Reading an antibody interface with pectin degradation protein KdgF

The starting design is an antibody Fv modelled against KdgF from Bacillota, with its heavy-chain CDR-H2 on the target's strands and its light-chain CDR-L3 along a neighbouring strand and loop.

Target: MVIKENDAKVTVLSDLVTRTLMVHNDKMMMIRFDFKKGGIGDPHSHEIHDQVGYILSGKFELTCGGKTTIVETGDSYLANPGVVHGVVALEDGAILDVFTPIRDEFIV

Starting design: VH: QVQLQESGPGLVAPSQSLSITCTVSGFPLSESIINWVRQPPGKGLEWLGMILVSGLALYNSALKSRLSISKDNSKSQVFLKMNSLHTDDTARYYCAREENFAFAYWGQGTTLTVSS VL: DIVLTQSPASLSASVGETVTITCRASGNIDKFLAWYQQKQGKSPQLLVYYASKLEDGVPSRFSGSGSGTQYSLKINSLQPDDFGSYYCQHIGFSMQTFGGGTKLEIK

Computed backbone of the complex, before any changes:
Amino acid sequence: MVIKENDAKVTVLSDLVTRTLMVHNDKMMMIRFDFKKGGIGDPHSHEIHDQVGYILSGKFELTCGGKTTIVETGDSYLANPGVVHGVVALEDGAILDVFTPIRDEFIV
Amino acid sequence: QVQLQESGPGLVAPSQSLSITCTVSGFPLSESIINWVRQPPGKGLEWLGMILVSGLALYNSALKSRLSISKDNSKSQVFLKMNSLHTDDTARYYCAREENFAFAYWGQGTTLTVSS
Amino acid sequence: DIVLTQSPASLSASVGETVTITCRASGNIDKFLAWYQQKQGKSPQLLVYYASKLEDGVPSRFSGSGSGTQYSLKINSLQPDDFGSYYCQHIGFSMQTFGGGTKLEIK
Repeated sequence: MVIKENDAKVTVLSDLVTRTLMVHNDKMMMIRFDFKKGGIGDPHSHEIHDQVGYILSGKFELTCGGKTTIVETGDSYLANPGVVHGVVALEDGAILDVFTPIRDEFIV
Repeated sequence: QVQLQESGPGLVAPSQSLSITCTVSGFPLSESIINWVRQPPGKGLEWLGMILVSGLALYNSALKSRLSISKDNSKSQVFLKMNSLHTDDTARYYCAREENFAFAYWGQGTTLTVSS
Repeated sequence: DIVLTQSPASLSASVGETVTITCRASGNIDKFLAWYQQKQGKSPQLLVYYASKLEDGVPSRFSGSGSGTQYSLKINSLQPDDFGSYYCQHIGFSMQTFGGGTKLEIK
């Protein structure tokens, strides 16, 4: 399955953050988050999902598992189930997240 | 030993500006998130704002127009500035180090009195 | 913005009793809630973070619980040293806020 960027569903989360539903199947899901500078992903955790993130572009202050790190293009992170993570965009940028199992609430 | 210590002017006239310095030791400020909290006499705690590892400051929306938070990592100092003071700004002002989404380490606080 | 409603505002109890203080959030805060003790004339001290995790060095008679919008701090077998004020706090990047406080007085 291939999803062209122009065909992907975009959800506006705030003036500074959008979410794009990329490819998914019954087991795994790929999501892109686009941020303007100052955009916030407040701290949260996922009780049953593993999440990997990849910094597609820009620079973020990432808090993950109690540690805060400045991450930029090419960096990646892992949040196991129950691991708290959040971000603040230090410049315009994008993060690619992959979840397993899938986040059903994002498919609508 | 982790320590935070606030220092400020003590007494300031209304309509003037406040500047409080938080001096930290026992940990690298460059890797830390610092928050500012105040407490009016006999009242509860009010969050003022924070400065992130990157130096980006975030503020309590009710006070944002009057606040400025900055830091100097080389001096291990965080600065709180507040403009257009009112008598209602009379409080003890604290800095605190954030760890695990809580304020594990607090300074002793410094008292500001805003009075004619 | 999240508002935290803390209750009761004041509480009197005897040494050896068990007390519970509650904190209600105006929206889901996903366990991003801390509890602090403040003795008169002193700085606040962290007791509990992430709703239920006990800070190192805090006696095990303190415990936190809750999820969603409802949170509690329980103090078993009150000691004379436990009197003072207690505050809940919601922690996030967008907004941080404190509850109104609970003053605990020993009878």

Every structure and binding outcome here is a computer prediction, not a measurement. Numbering runs sequentially along each chain, and residues not assigned to an antibody chain are the target's. Each mutant is made from, and compared with, the incumbent, the best design so far.

1. Heavy-chain S54 hydrogen-bonds to target E61 and touches L90, while light-chain S94 hydrogen-bonds to D42. Should we expect heavy-chain S54H with light-chain S94N to boost binding? No, expect a steep decline. The mutant has no reliable pose. Both replacements can form hydrogen bonds, but perhaps not within the space a serine occupies.

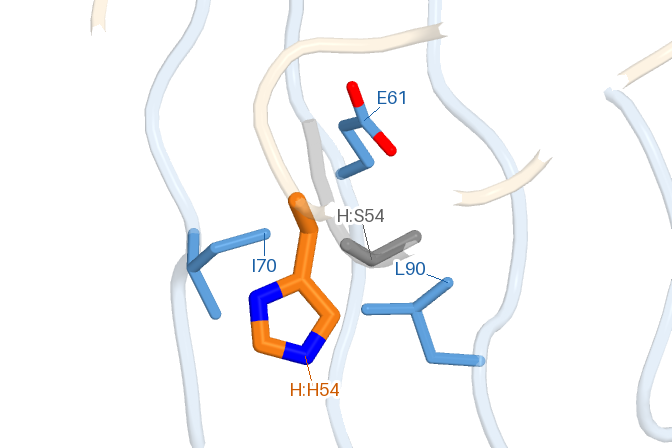
Heavy-chain S54H near target E61, I70 and L90, with old side chains gray, new ones orange and target residues blue in the close-ups. The close-ups each come from a single predicted structure, whose polar contacts are dashed; a bond that most other predictions lack is treated as absent in the text.

2. Heavy-chain L52 rests against target E61 and V88, near heavy-chain S54's bonds to E61. Do heavy-chain L52Y and S54F make the binder stick better? No, predicted binding is far worse. The placement becomes uncertain, possibly because the rings crowd E61 and the serine hydroxyl is gone.

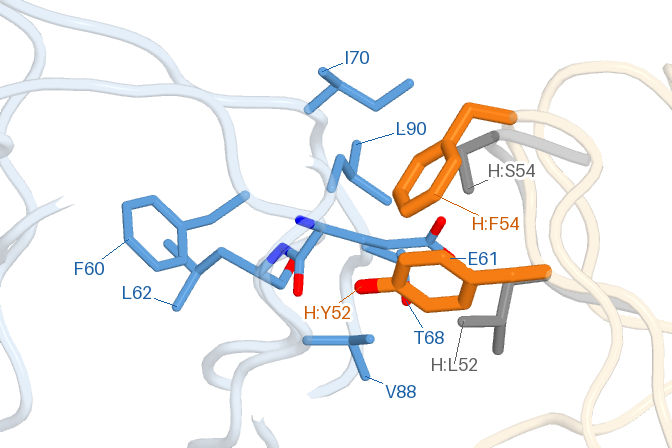
Heavy-chain L52Y and S54F around target E61, V88 and L90, overlaid on the earlier pose.

3. Light-chain F93 covers target I40, P43 and G86 through V88, and both it and light-chain S94 hydrogen-bond to D42. With light-chain F93M and S94I, is the binder less sticky? Yes, less sticky in the model. The methionine covers much of the patch but misses V88, the isoleucine touches I40, and heavy-chain I33 gains contact with T68. These nonpolar contacts apparently cannot replace the lost bonds to D42.

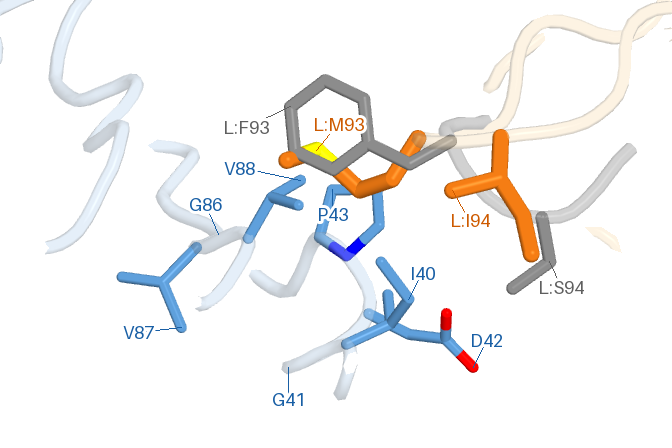
Light-chain F93M and S94I beside target I40, D42, P43 and V88.

4. Heavy-chain S54 bonds to target E61, and light-chain F93 spans the patch around I40 and P43. Do heavy-chain S54L and light-chain F93I make a weaker binder? Yes, a far weaker one is predicted. No dependable pose emerges. Leucine lacks a hydroxyl for E61, and branched isoleucine may fit the patch poorly.

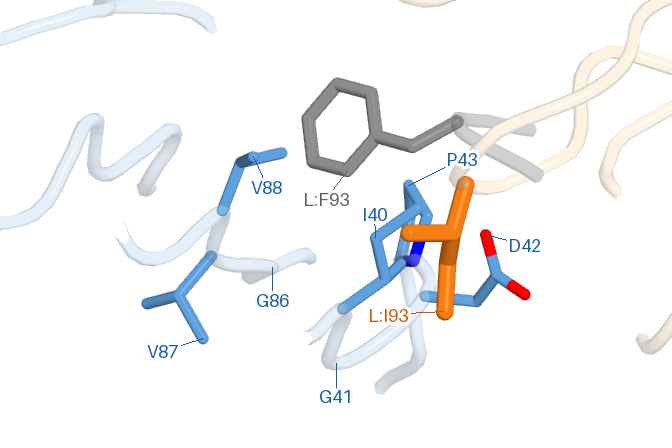
Light-chain F93I near target I40, P43 and V88, overlaid on the earlier pose.

5. Heavy-chain L56 leans on target L90, and light-chain S94 bonds to D42. Should heavy-chain L56I with light-chain S94D strengthen binding? No, a large drop is likely. The model cannot place this mutant with confidence. Repulsion between the new aspartate and D42 is a plausible cause, though the isoleucine may contribute.

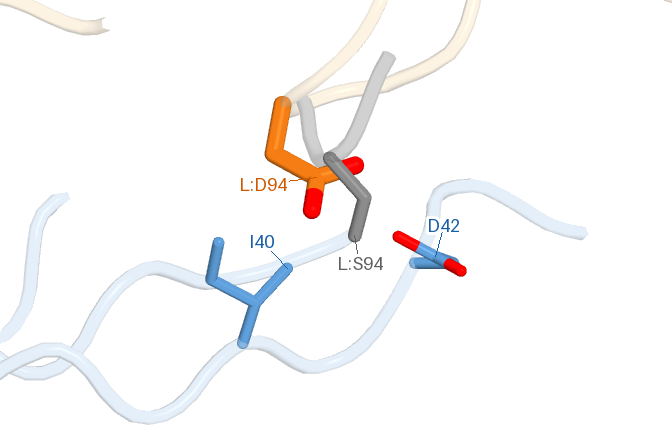
Light-chain S94D beside target I40 and D42.

6. Light-chain F32 contacts target P43, H44 and V84, and light-chain F93 meets P43 too. Do light-chain F32A and F93L improve the grip? No, computed binding is much worse. The pose is unresolved, but removing both rings, one almost without replacement, could leave P43 poorly covered.

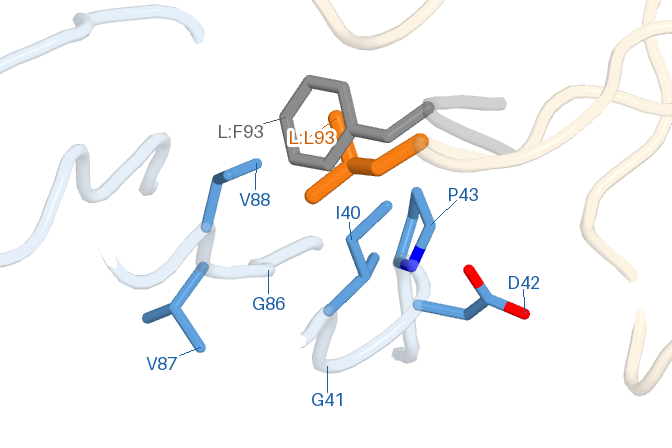
Light-chain F93L among target I40, P43 and V88.

7. Heavy-chain I33 only grazes target E61 and T68, whereas heavy-chain S54 bonds to E61. Is the binder less sticky with heavy-chain I33L and S54F? Yes, far less sticky, by prediction. Again there is no trustworthy pose. Every mutant so far that enlarges heavy-chain S54 has fared badly, which casts suspicion on that edit without isolating it.

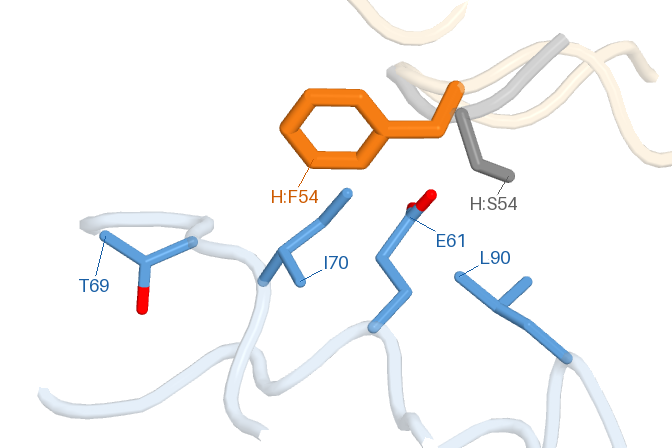
Heavy-chain S54F near target E61, I70 and L90.

8. Heavy-chain L52 lies against target E61 and V88, and light-chain F32 against P43, H44 and V84. Do heavy-chain L52N and light-chain F32M weaken the binder? Yes, the predicted loss is large. No clear pose is found. Polar asparagine may suit V88 poorly, while methionine at least stays nonpolar.

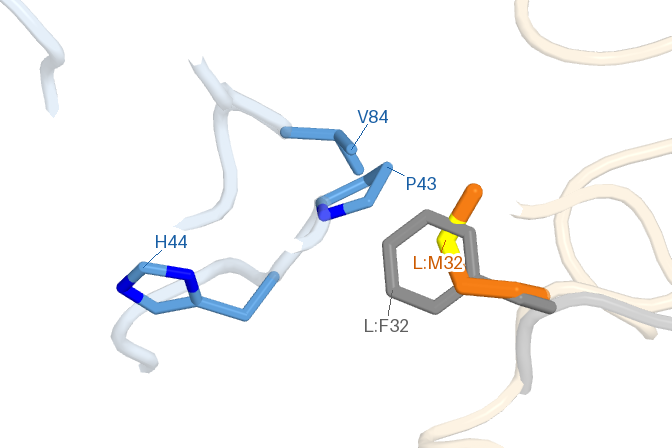
Light-chain F32M beside target P43, H44 and V84.

9. Heavy-chain V53 contacts target E61, T68 and I70, with a backbone bond to E61, and heavy-chain L56 contacts L90. Should we expect a boost from heavy-chain V53A and L56S? No, expect a sharp fall. The mutant finds no convincing placement, perhaps because both edits strip away nonpolar surface that faces the target's strands.

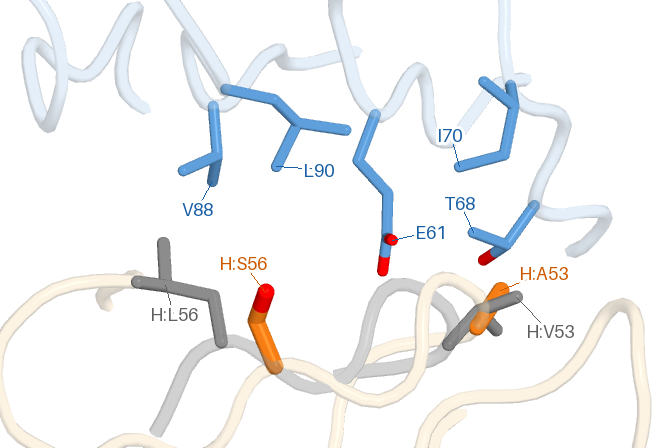
Heavy-chain V53A and L56S near target E61, T68, I70 and L90.

10. Heavy-chain F101, in CDR-H3, touches target P43, T63 and V84, while light-chain Y50 hydrogen-bonds to S45 and touches V84. Do heavy-chain F101M and light-chain Y50F help the binder stick? No, predicted binding stays roughly where it was, and the incumbent stands. The methionine keeps only P43, and the phenylalanine just brushes S45 and V84. The lost contacts, including the hydrogen bond, seem dispensable.

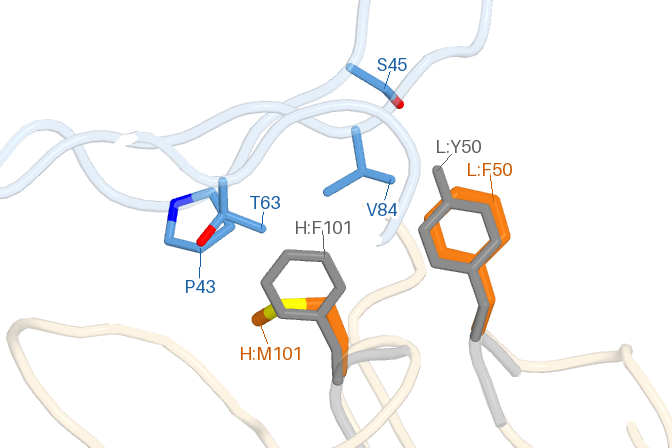
Heavy-chain F101M and light-chain Y50F around target P43, S45, T63 and V84.

11. Light-chain G92 skims target D42 and P43, and light-chain F93 covers the patch from I40 to V88. Do light-chain G92P and F93H make the binder less sticky? Yes, it is modelled as less sticky. The proline meets P43, but the histidine leaves the patch and bonds to D42, and light-chain S94 loses its backbone bond there. Histidine's polarity or proline's rigidity may unsettle the loop.

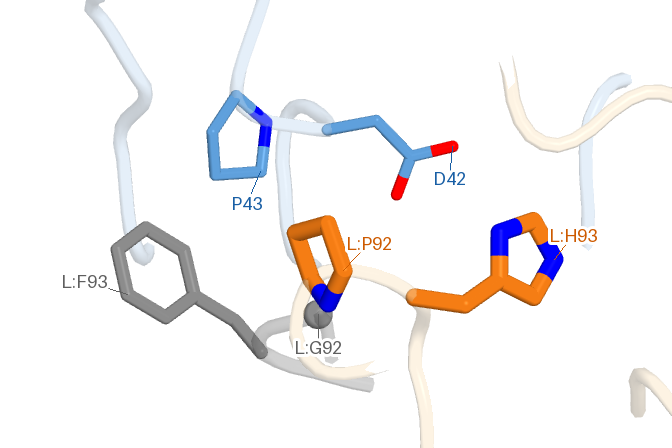
Light-chain G92P and F93H near target D42 and P43, with the old binder overlaid on the new pose.

12. Heavy-chain V53 sits against target E61, T68 and I70, and light-chain F32 against P43, H44 and V84. Do heavy-chain V53I and light-chain F32M make a weaker binder? Not weaker; it is predicted stronger, and both edits enter the incumbent. The isoleucine keeps valine's contacts and reaches T69, while the methionine holds P43 and V84 but releases H44. Fuller packing along the strand may explain the gain, though neither edit is tested alone. Heavy-chain L52N now looks the likelier problem in mutant 8.

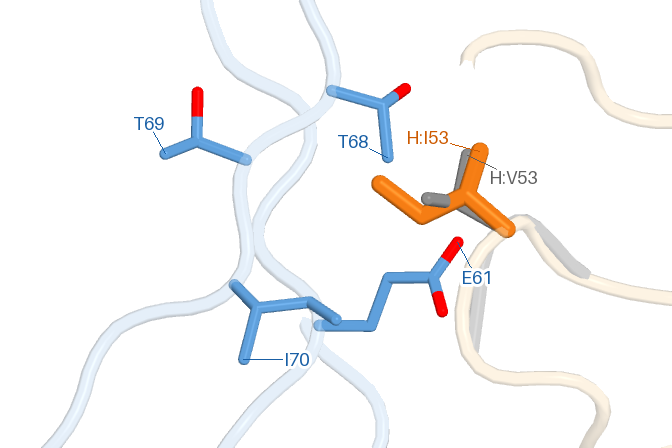
Heavy-chain V53I against target E61, T68, T69 and I70.

13. Heavy-chain S54 bonds to target E61, and both it and heavy-chain L56 touch L90. Should heavy-chain S54D and L56T boost binding? No, expect a large decline. The aspartate retains the backbone bond but puts a negative charge close to E61, and the threonine hardly reaches L90. Repulsion and thinner packing probably add together.

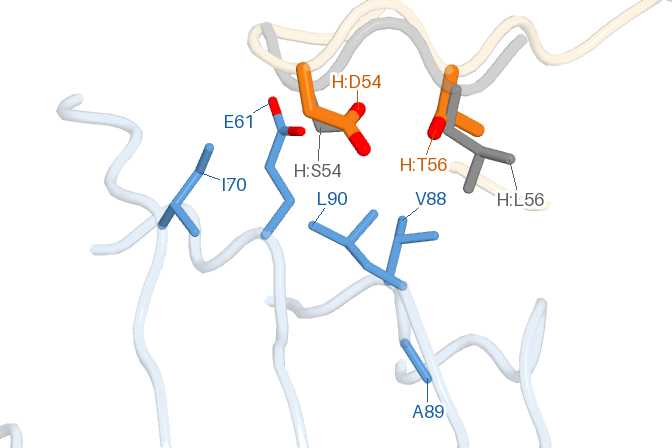
Heavy-chain S54D and L56T beside target E61 and L90.

14. In the incumbent, heavy-chain L58 contacts target I40, and light-chain S94 bonds to D42. Do heavy-chain L58V and light-chain S94W improve sticking? No, predicted binding is far worse. The shorter valine has no lasting contact, and the tryptophan rests on I40 without bonding to D42. As in mutant 3, nonpolar bulk seems a poor trade for those bonds.

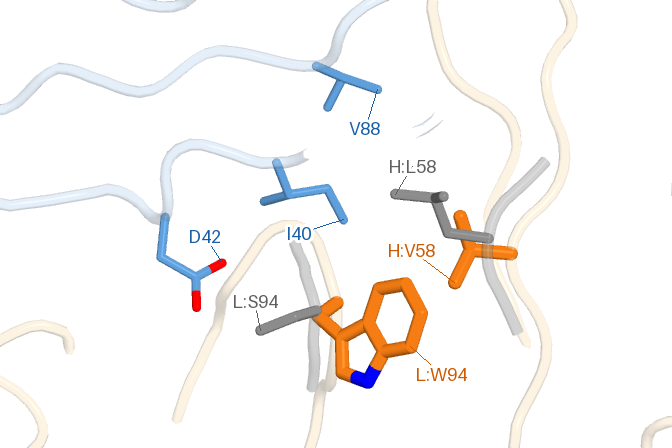
Heavy-chain L58V and light-chain S94W near target I40, D42 and V88.

15. Heavy-chain L56 touches target L90, and light-chain F93 covers the I40 patch while bonding to D42. Is the binder less sticky with heavy-chain L56M and light-chain F93L? No, it is computed to be about equally sticky, so neither edit is kept. The methionine adds K37, the leucine reproduces the ring's contacts, and heavy-chain I53 loses T69. Leucine can apparently fill this patch, pointing to light-chain F32A as the likelier problem in mutant 6.

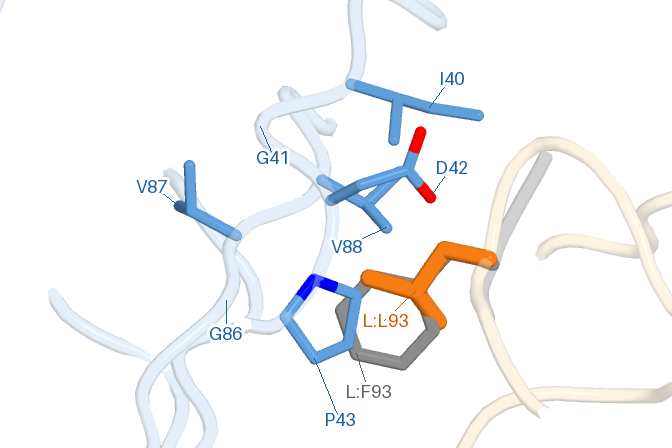
Light-chain F93L against target I40, D42, P43 and V88.

16. Heavy-chain L56 meets target L90, and light-chain G92 lies lightly against D42 and P43. Do heavy-chain L56M and light-chain G92A weaken the binder? No, the prediction is stronger binding, and both edits join the incumbent. The longer methionine again spans K37 and L90, while the alanine makes only faint contact. Alanine might steady CDR-L3, or light-chain F93L might have masked a benefit of the methionine in mutant 15; the contacts do not decide.

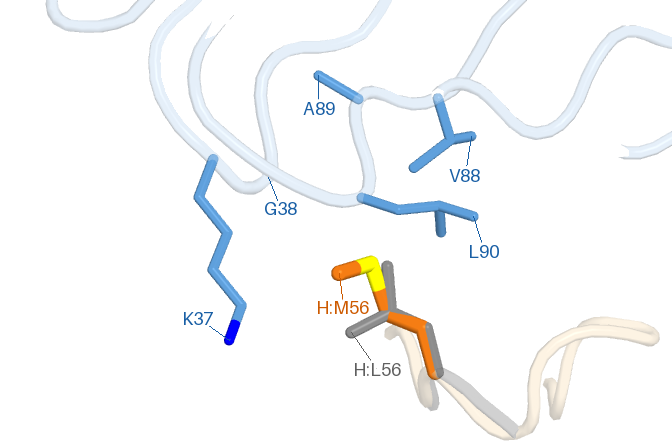
Heavy-chain L56M near target K37 and L90.

17. Neither heavy-chain P28 nor heavy-chain E99 touches the target consistently. Should we expect heavy-chain P28S and E99D to boost binding? No, expect essentially no change, leaving the incumbent in place. The replacements also stay clear of the target, which probably explains the indifference.

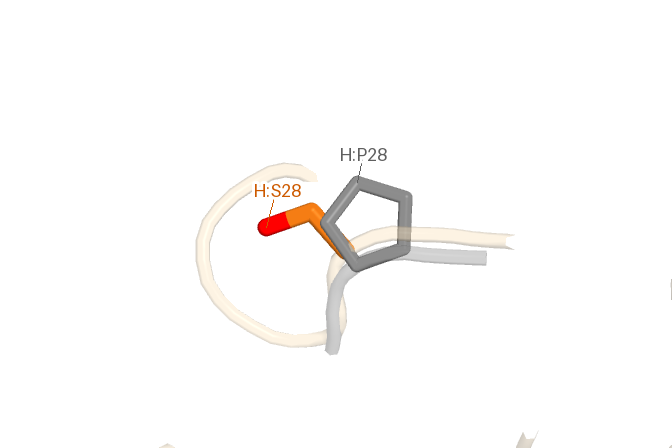
Heavy-chain P28S, with no target residue close enough to draw.

18. Heavy-chain L58 contacts target I40, and light-chain M32 contacts P43 and V84. Do heavy-chain L58I and light-chain M32V make the binder stick better? No, modelled binding is worse. The isoleucine only brushes I40 and V88, the valine loses P43, and light-chain S94 slips off I40. Heavy-chain I33 gains T68 and light-chain A92 gains D42, but these apparently cannot offset the branched side chains' shorter reach.

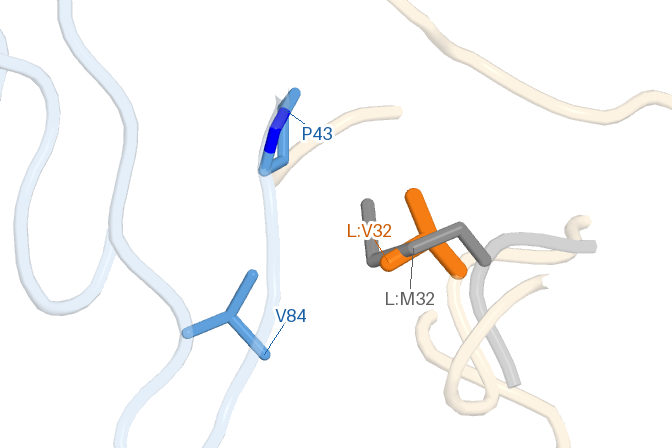
Light-chain M32V beside target P43 and V84.

The best design is mutant 16, carrying heavy-chain V53I and L56M with light-chain F32M and G92A. Its predicted binding is far better than the start's, and its interface is modelled with confidence.

Final design: VH: QVQLQESGPGLVAPSQSLSITCTVSGFPLSESIINWVRQPPGKGLEWLGMILISGMALYNSALKSRLSISKDNSKSQVFLKMNSLHTDDTARYYCAREENFAFAYWGQGTTLTVSS VL: DIVLTQSPASLSASVGETVTITCRASGNIDKMLAWYQQKQGKSPQLLVYYASKLEDGVPSRFSGSGSGTQYSLKINSLQPDDFGSYYCQHIAFSMQTFGGGTKLEIK

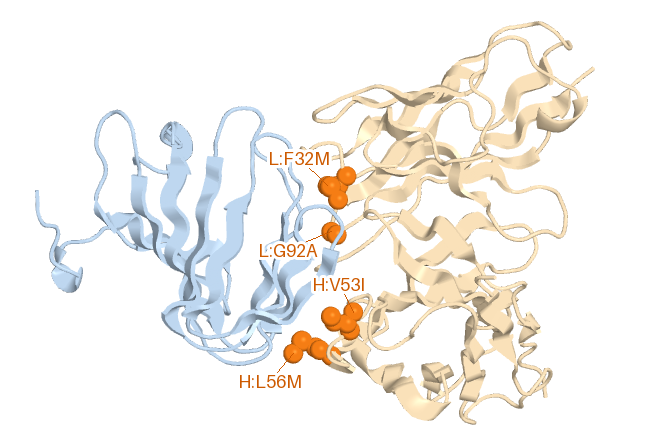
The final complex, with the target pale blue, the binder pale orange and side chains changed from the start as orange spheres.

Because the edits come in pairs, what this target wants is inferred from patterns. The predictions favor small hydroxyl side chains facing its acidic residues: heavy-chain S54 at E61 and light-chain S94 at D42. Every mutant replacing either serine, whether with a bulkier or an acidic residue, does worse.

Around those bonds, they favor nonpolar side chains with enough reach. Heavy-chain L52 meets V88, heavy-chain I53 meets T68 and I70, heavy-chain M56 meets K37 and L90, and heavy-chain L58 meets I40. Light-chain M32 covers P43 and V84, and phenylalanine at light-chain 93, or perhaps leucine, fills the patch of I40, P43 and G86 through V88. Alanine suits light-chain 92, while heavy-chain 101 and light-chain 50 tolerate the conservative edits tried. The predictions argue against shortening the main packing residues or making them polar, crowding the serine sites, and placing a negative charge beside E61 or D42.